# Editing a nanobody against a FeoA family protein

The target was a FeoA family protein from *Massilicoli timonensis*: MRADELASGACAKIAKIDVPAKLHDHFFHQGIYAGAKICFLRCAPLHDPLLFEIEGIFFAIRRKDAHQILLKE

The starting binder was a nanobody (VHH): QVQLQESGGGLVQPGGSLRLSCAASGDTSNILLAGWYRQSPGKQRELVATIVVDGGNGHVYSVKGRFTISRENAKNAWYLQMNSLKPEDTGVYYCHASLSGSGNSWGQGTQVTVSS

Co-folded model of the target and the binder:
Amino acid sequence: MRADELASGACAKIAKIDVPAKLHDHFFHQGIYAGAKICFLRCAPLHDPLLFEIEGIFFAIRRKDAHQILLKE
Amino acid sequence: QVQLQESGGGLVQPGGSLRLSCAASGDTSNILLAGWYRQSPGKQRELVATIVVDGGNGHVYSVKGRFTISRENAKNAWYLQMNSLKPEDTGVYYCHASLSGSGNSWGQGTQVTVSS
Repeated sequence: MRADELASGACAKIAKIDVPAKLHDHFFHQGIYAGAKICFLRCAPLHDPLLFEIEGIFFAIRRKDAHQILLKE
Repeated sequence: QVQLQESGGGLVQPGGSLRLSCAASGDTSNILLAGWYRQSPGKQRELVATIVVDGGNGHVYSVKGRFTISRENAKNAWYLQMNSLKPEDTGVYYCHASLSGSGNSWGQGTQVTVSS
């Protein structure tokens, strides 16, 4: 399951970020990393971006980018 | 890359008001969400207010009742109006931006002290 597939109000743990390995440190520094708890809050009025909370911080993430975030079941 | 700079912090008496400003510079076209967090002594950093910035419009998604977030589109700036301040509002206030494809950016913080 991917982050853009979460139901409104649902939370899961990040399994991995499906990007080239050289980009993993960038995501980690920004607070998006394997093991972090991610919750989908809602979409913006125009249905993109999606609003998430990751470990207490709010992120607005485009659907295409959220699709790169794999979730644990 | 986006750089954020806060201003407007300071010492104020209980019941007073402050207006915090955040100026954004650099590649600001990728900002999708702007907000304010605070960290009080002995506590974890907490959200104060946030606004989703999409296509030049802003939509408020979280606001503390005495505090109002606003955005100035032409200057890539946003503001936190804090009214009826109380001693528990004391802390370091950080502006925050969430960026398309880049995660987020933080300011250095501005001290707000509410004391008699």

The site centred on a target strand running through Ile57, Phe58, Phe59 and Ala60. The binder's framework residues Tyr37, Leu47 and Trp106 covered the Ile57 and Phe58 end, while its three binding loops, CDR1 to CDR3, met the strand and its surroundings, from Pro45 in a target loop to Gln30 in a helix. Numbering is sequential along each chain and follows no antibody scheme. All structures were computed, so every effect on binding should be read as a prediction, not a measurement.

## The central strand and its borders

The first mutant carried S98Y in CDR3. The binder's Ser98 had rested against target Phe59 and hydrogen-bonded to the backbone of Ala60. The mutant ranked lower than the starting design, which remained the incumbent, meaning the best design so far. It could not be placed reliably on the target, so there were no new contacts to read. Tyrosine was probably too large for a position so near the strand's backbone.

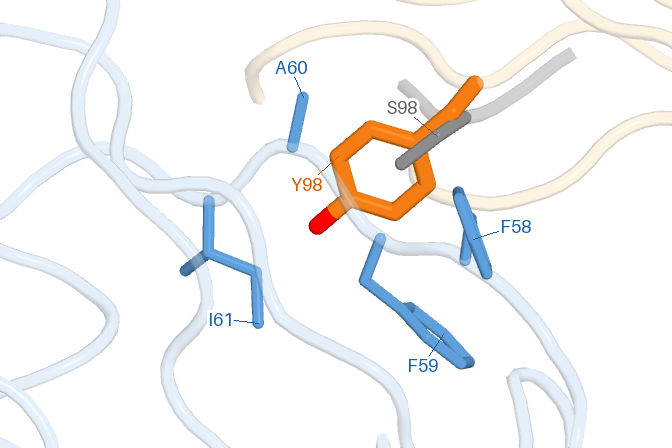
S98Y is shown beside target Phe58, Phe59, Ala60 and Ile61, with the old side chain gray, the new one orange and target residues blue. Only one of the repeated predictions is pictured each time, with dashes for its possible hydrogen bonds; the text follows the consensus of the predictions, so the two can differ.

G103F put an aromatic ring on a CDR3 glycine that had only grazed target Gln30 and Phe59. Predicted binding was essentially unchanged, and the edit was dropped. The ring lay against target His26, but this contact at the border of the site apparently added little.

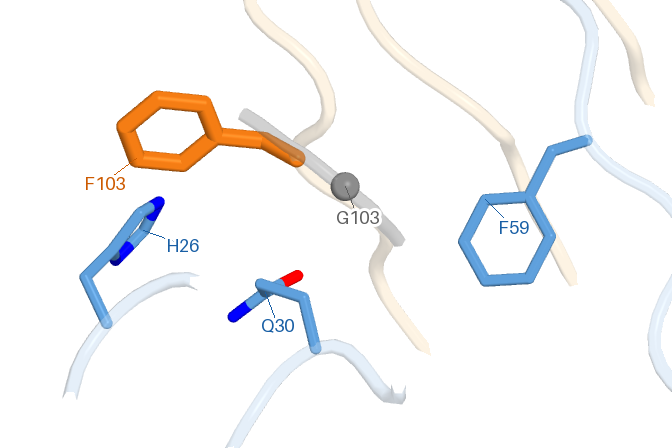
G103F is shown with target His26, Gln30 and Phe59.

In CDR2, D54S removed the charge of an aspartate that had brushed target Ala44, Leu46 and Asp48. This mutant ranked level with the incumbent and was not kept. Serine retained only a faint contact with Leu46, and the result suggested that repulsion from Asp48 had been no great burden.

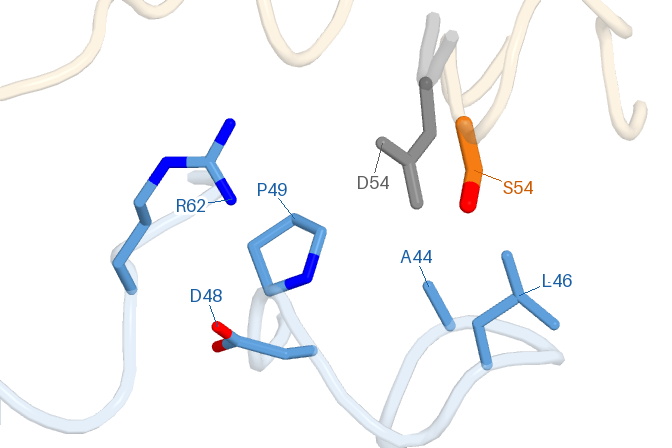
D54S appears among target Ala44, Leu46, Asp48, Pro49 and Arg62.

N104H altered a CDR3 asparagine that lay against target Phe59 and hydrogen-bonded with Gln30, using the backbone on both sides. The predicted effect was neutral, so asparagine stayed. Histidine preserved those interactions, bonded further with Gln30, and pressed against both Gln30 and Ile57. The richer contacts did not explain the flat result.

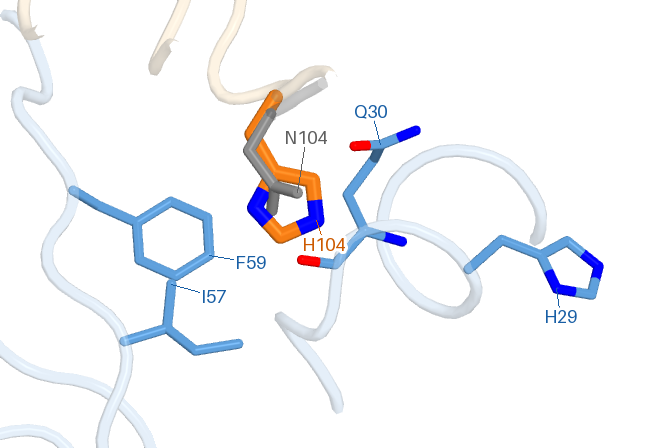
N104H is drawn with target His29, Gln30, Ile57 and Phe59.

L99F enlarged a CDR3 leucine that scarcely reached target Ala60. The ranking hardly moved, and the incumbent stood. Phenylalanine was just as peripheral, which probably left its extra surface unused. Elsewhere, binder Tyr61 traded target Leu51 for Phe58, binder Asn104 gained a hydrogen bond to Gln30, and binder Ser98 lost its packing against Phe59.

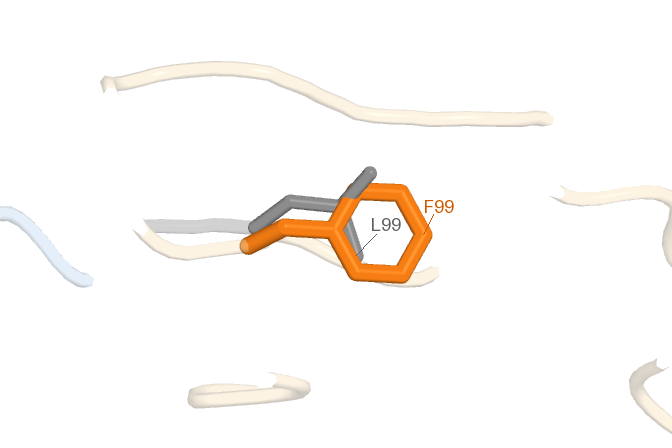
L99F is shown alone, with no target residue near enough to draw.

## The CDR3 tip

S102L replaced a small polar side chain with a branched hydrophobic one. The binder's Ser102 had made only glancing contact with target His26 and Gln30. The predicted gain was large, and this mutant became the incumbent.

Leu102 settled against target Phe27, Ile32, Ile61 and Asp65, a mostly nonpolar pocket where helices met the central strand. Burying hydrophobic surface there, beyond the reach of serine, was the likely benefit. Other contacts appeared too: binder Leu33 reached target Phe59, binder Tyr61 reached Phe58, and binder Asn104 added a hydrogen bond to Gln30.

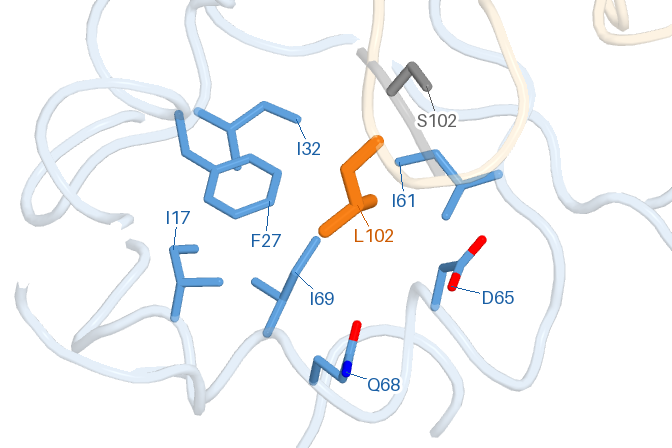
S102L is shown with the old binder laid onto the new pose, among target Phe27, Ile32, Ile61, Asp65 and Ile69.

With Leu102 in place, S100E added a negative charge where the binder's serine had lightly touched target Asp65. There was no clear predicted gain or loss, and the edit was set aside. Glutamate formed a salt bridge with target Arg62 but also sat near the like-charged Asp65, while binder Leu33 lost contact with Phe59. Attraction and repulsion may have roughly cancelled, as can happen on a surface of mixed charge.

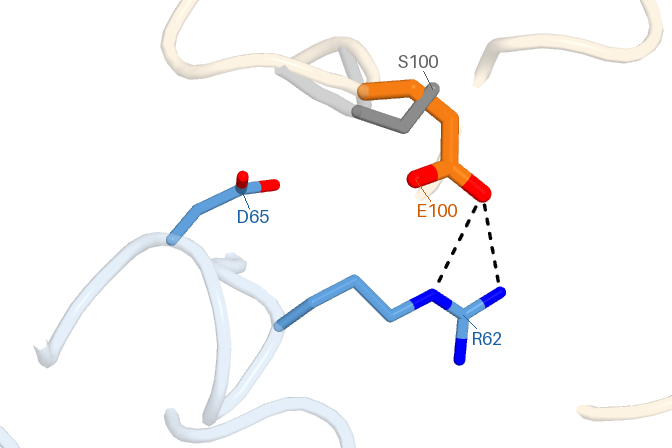
S100E appears beside target Arg62 and Asp65.

## CDR2 and the target loop around Leu46

D54A returned to the binder aspartate that skimmed target Ala44, Leu46 and Asp48. This mutant was predicted to bind more tightly and became the incumbent, now carrying S102L and D54A.

Alanine itself only brushed target Ala44, Pro49 and Arg62, but the neighbouring binder Gly55 gained a backbone-to-backbone hydrogen bond with Leu46. Binder His59 and Tyr61 gave up contact with Pro45 and Leu51, respectively. Serine had also removed the charge, without benefit, so alanine may have favored a loop shape that allowed the new bond. That comparison was imperfect, because serine was tried before S102L.

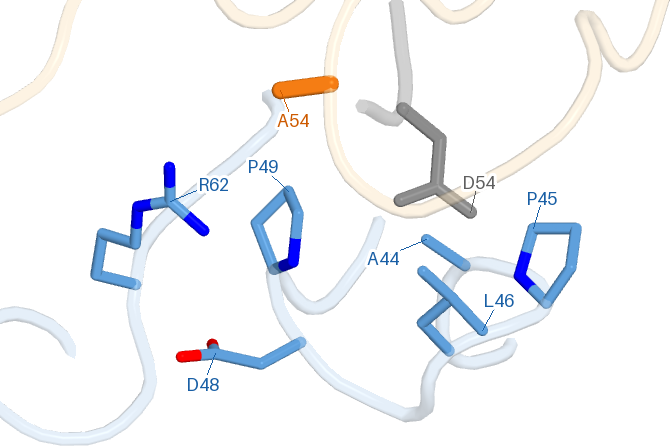
D54A is drawn with target Ala44, Pro45, Leu46, Asp48, Pro49 and Arg62.

G56W placed the largest side chain on a CDR2 glycine at the fringe of target Pro45 and Leu46. The predicted effect was negative, and glycine was retained. Tryptophan spread across target Arg42, Cys43, Ala44, Pro45 and Leu51, yet the bond from binder Gly55 to Leu46 disappeared. Binder Leu32 also lost Pro49, and Leu33 lost Phe59. Making room for the ring seemed to cost more than its contacts returned.

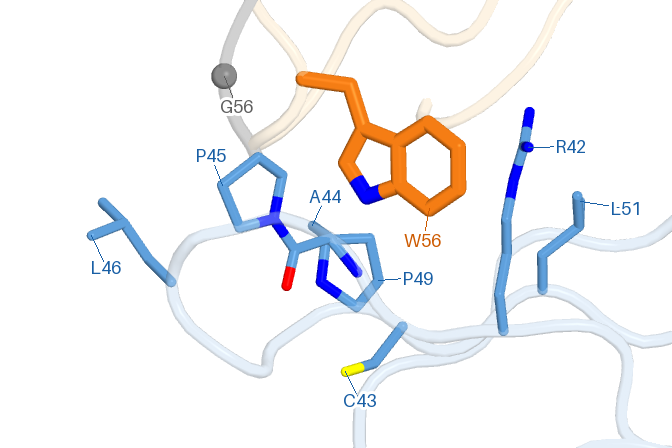
G56W is shown with target Arg42, Cys43, Ala44, Pro45, Leu46 and Leu51.

## The Phe27 pocket and the adjoining strand

L102A shortened the binder leucine, which in the current incumbent contacted target Phe27, Ile61, Asp65 and Ile69. The mutant ranked lower and was discarded. Alanine kept only Phe27, and a new backbone hydrogen bond from binder Gly101 to target His26 did not compensate. This supported the idea that leucine's value lay in filling the pocket.

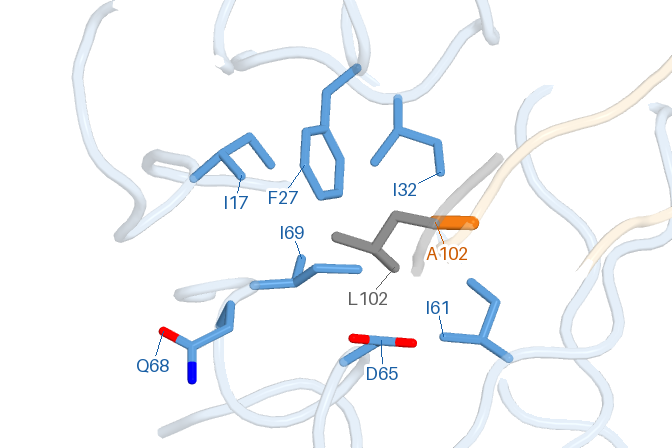
L102A appears among target Phe27, Ile32, Ile61, Asp65 and Ile69.

S98A removed the hydroxyl from the binder serine that sat against target Phe59 and Ala60 and bonded to the Ala60 backbone. A predicted loss followed, so serine stayed. Alanine still touched Phe59 but neither packed against Ala60 nor bonded to it. Together with S98Y, this suggested that the position needed both small size and a hydrogen-bonding group.

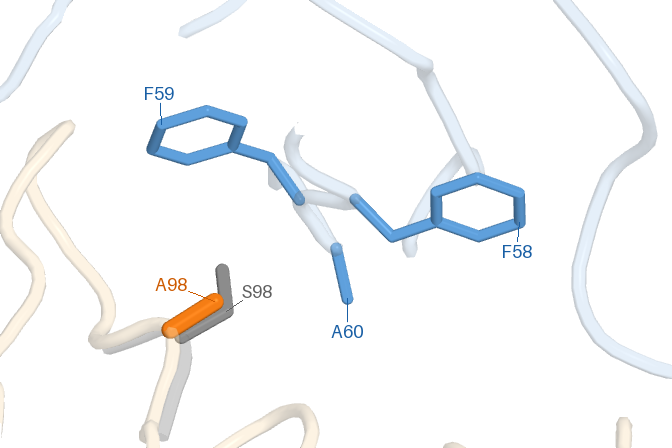
S98A is drawn beside target Phe58, Phe59 and Ala60.

In CDR1, L33Q introduced an amide where leucine had covered target Phe58, Phe59 and Ala60. The mutant was predicted to bind more weakly and was not carried forward. Glutamine held on to Ala60 but lost the phenylalanines, although binder Ala54 gained packing against Pro49. A polar group was probably a poor match for this nonpolar patch.

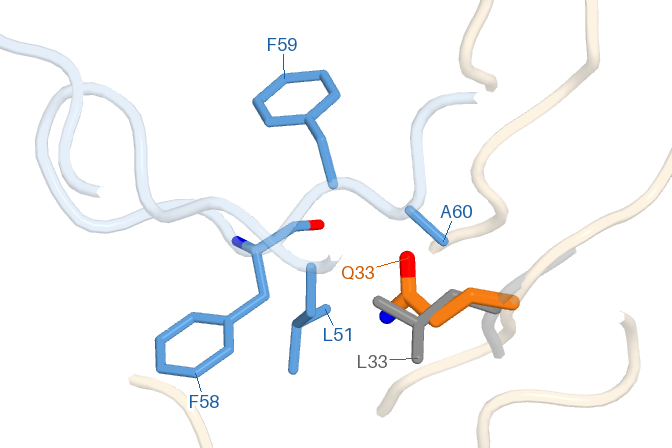
L33Q is shown with target Leu51, Phe58, Phe59 and Ala60.

S100T added a methyl group to the CDR3 serine that just reached target Asp65. It ranked about the same as the incumbent, which was retained. Threonine made the same marginal contact, so the methyl apparently found nothing useful to cover.

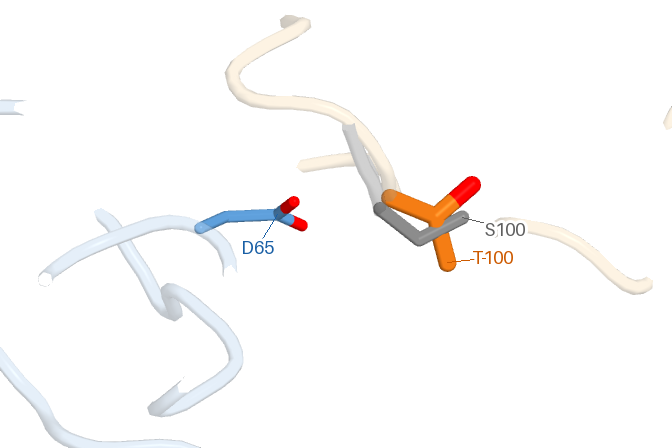
S100T appears next to target Asp65.

L102W put a broad, rigid ring system in place of the binder leucine lodged among target Phe27, Ile61, Asp65 and Ile69. Its predicted effect was negative, and leucine remained. Tryptophan contacted Phe27 and Asp65 but missed the isoleucines. Binder Ser98 lost its packing against Ala60, and binder Gly101 lost a backbone hydrogen bond to Asp65. The pocket appeared selective for size, with alanine too short to fill it and tryptophan too wide to enter fully.

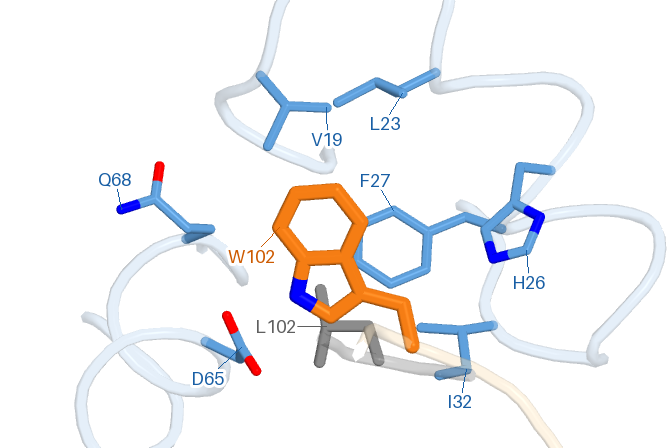
L102W is drawn with target Leu23, His26, Phe27, Ile32 and Asp65.

## The flanks of the site and the Phe58 patch

H59Y changed a CDR2 histidine that, in the incumbent, hydrogen-bonded to target Arg42. The result was a predicted loss, so the edit was dropped. Tyrosine lay against Pro45 instead. Binder Ala54 gained target Pro49 and binder Tyr61 gained Leu41 and Leu51, but Leu33 came away from Phe58 and Phe59, and Gly55 lost its bond to Leu46. The larger ring may have shifted the binder off more valuable contacts.

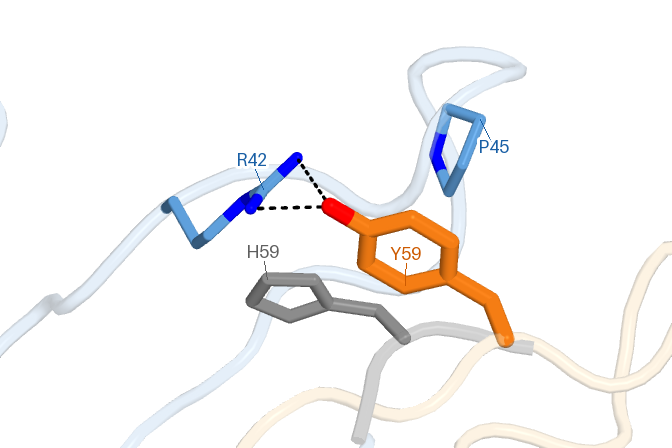
H59Y is shown beside target Arg42 and Pro45.

G103L gave a hydrophobic side chain to the CDR3 glycine, which by now only grazed target Gln30. Predicted binding stayed much as it was, and the incumbent was kept. Leucine rested on target His26, as phenylalanine had, again suggesting that covering this residue offered little.

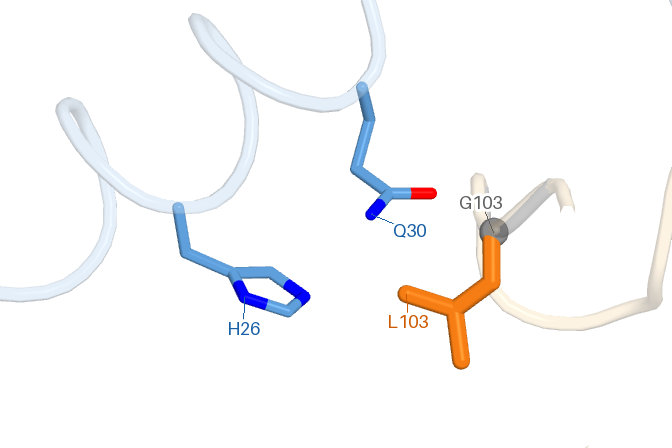
G103L appears with target His26 and Gln30.

L33I swapped the binder leucine over target Phe58, Phe59 and Ala60 for its isomer. The mutant ranked far lower and was rejected. No dependable bound arrangement emerged, so contacts could not explain the drop. Isoleucine branches closer to the backbone and may have crowded the strand. Read alongside L33Q, this suggested that both leucine's shape and its nonpolar character mattered.

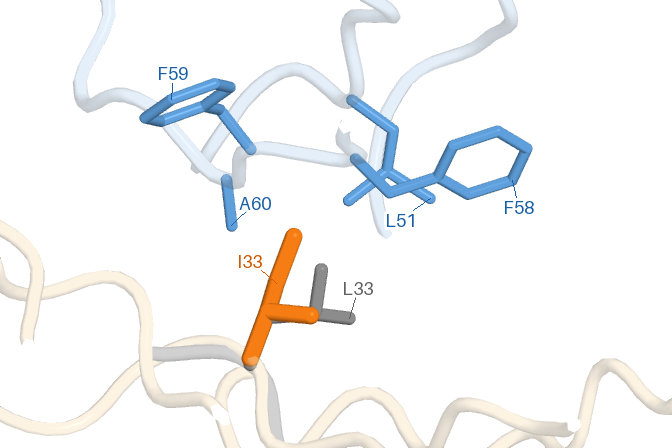
L33I is shown with the mutant laid onto the earlier design's pose, beside target Leu51, Phe58, Phe59 and Ala60.

## The whole interface

The best design overall carried D54A and S102L: QVQLQESGGGLVQPGGSLRLSCAASGDTSNILLAGWYRQSPGKQRELVATIVVAGGNGHVYSVKGRFTISRENAKNAWYLQMNSLKPEDTGVYYCHASLSGLGNSWGQGTQVTVSS

It ranked far higher than the starting nanobody, and its interface was predicted with moderate confidence.

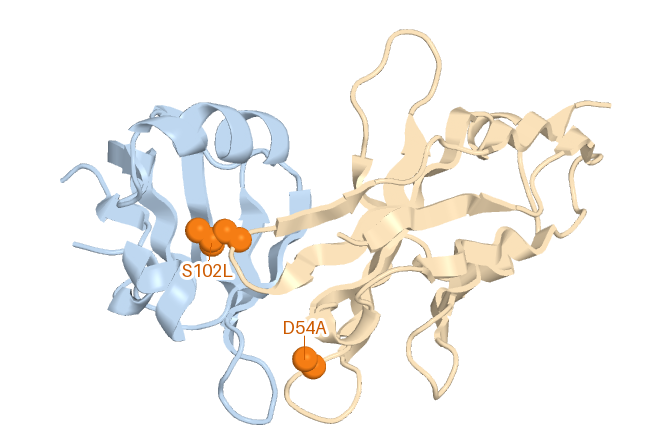
The final complex is shown with the target pale blue, the binder pale orange and the side chains changed by D54A and S102L as orange spheres.

The predictions favored a binder that covered the target's central strand with closely fitted hydrophobic groups and filled the pocket beside it. That meant leucine at binder position 33, over target Phe58, Phe59 and Ala60, and leucine at 102, among Phe27, Ile61 and Ile69. Binder Leu32, Tyr37, Leu47, Thr50, Tyr61, His96 and Trp106 also lined the strand, though no edit tested them.

Around this core, the predictions favored compact residues and well-placed hydrogen bonds: serine at binder position 98 for the Ala60 backbone, histidine at 59 for Arg42, and asparagine or histidine at 104 for Gln30. Alanine at 54 and glycine at 56 suited a CDR2 whose backbone bonded to target Leu46.

The edits to avoid were added bulk at binder positions 56, 59 and 98, loss of the hydroxyl at 98, a much smaller or larger residue at 102, and a polar or beta-branched one at 33. Positions 99, 100 and 103 tolerated the edits tried but gave no predicted gain, even where new contacts formed.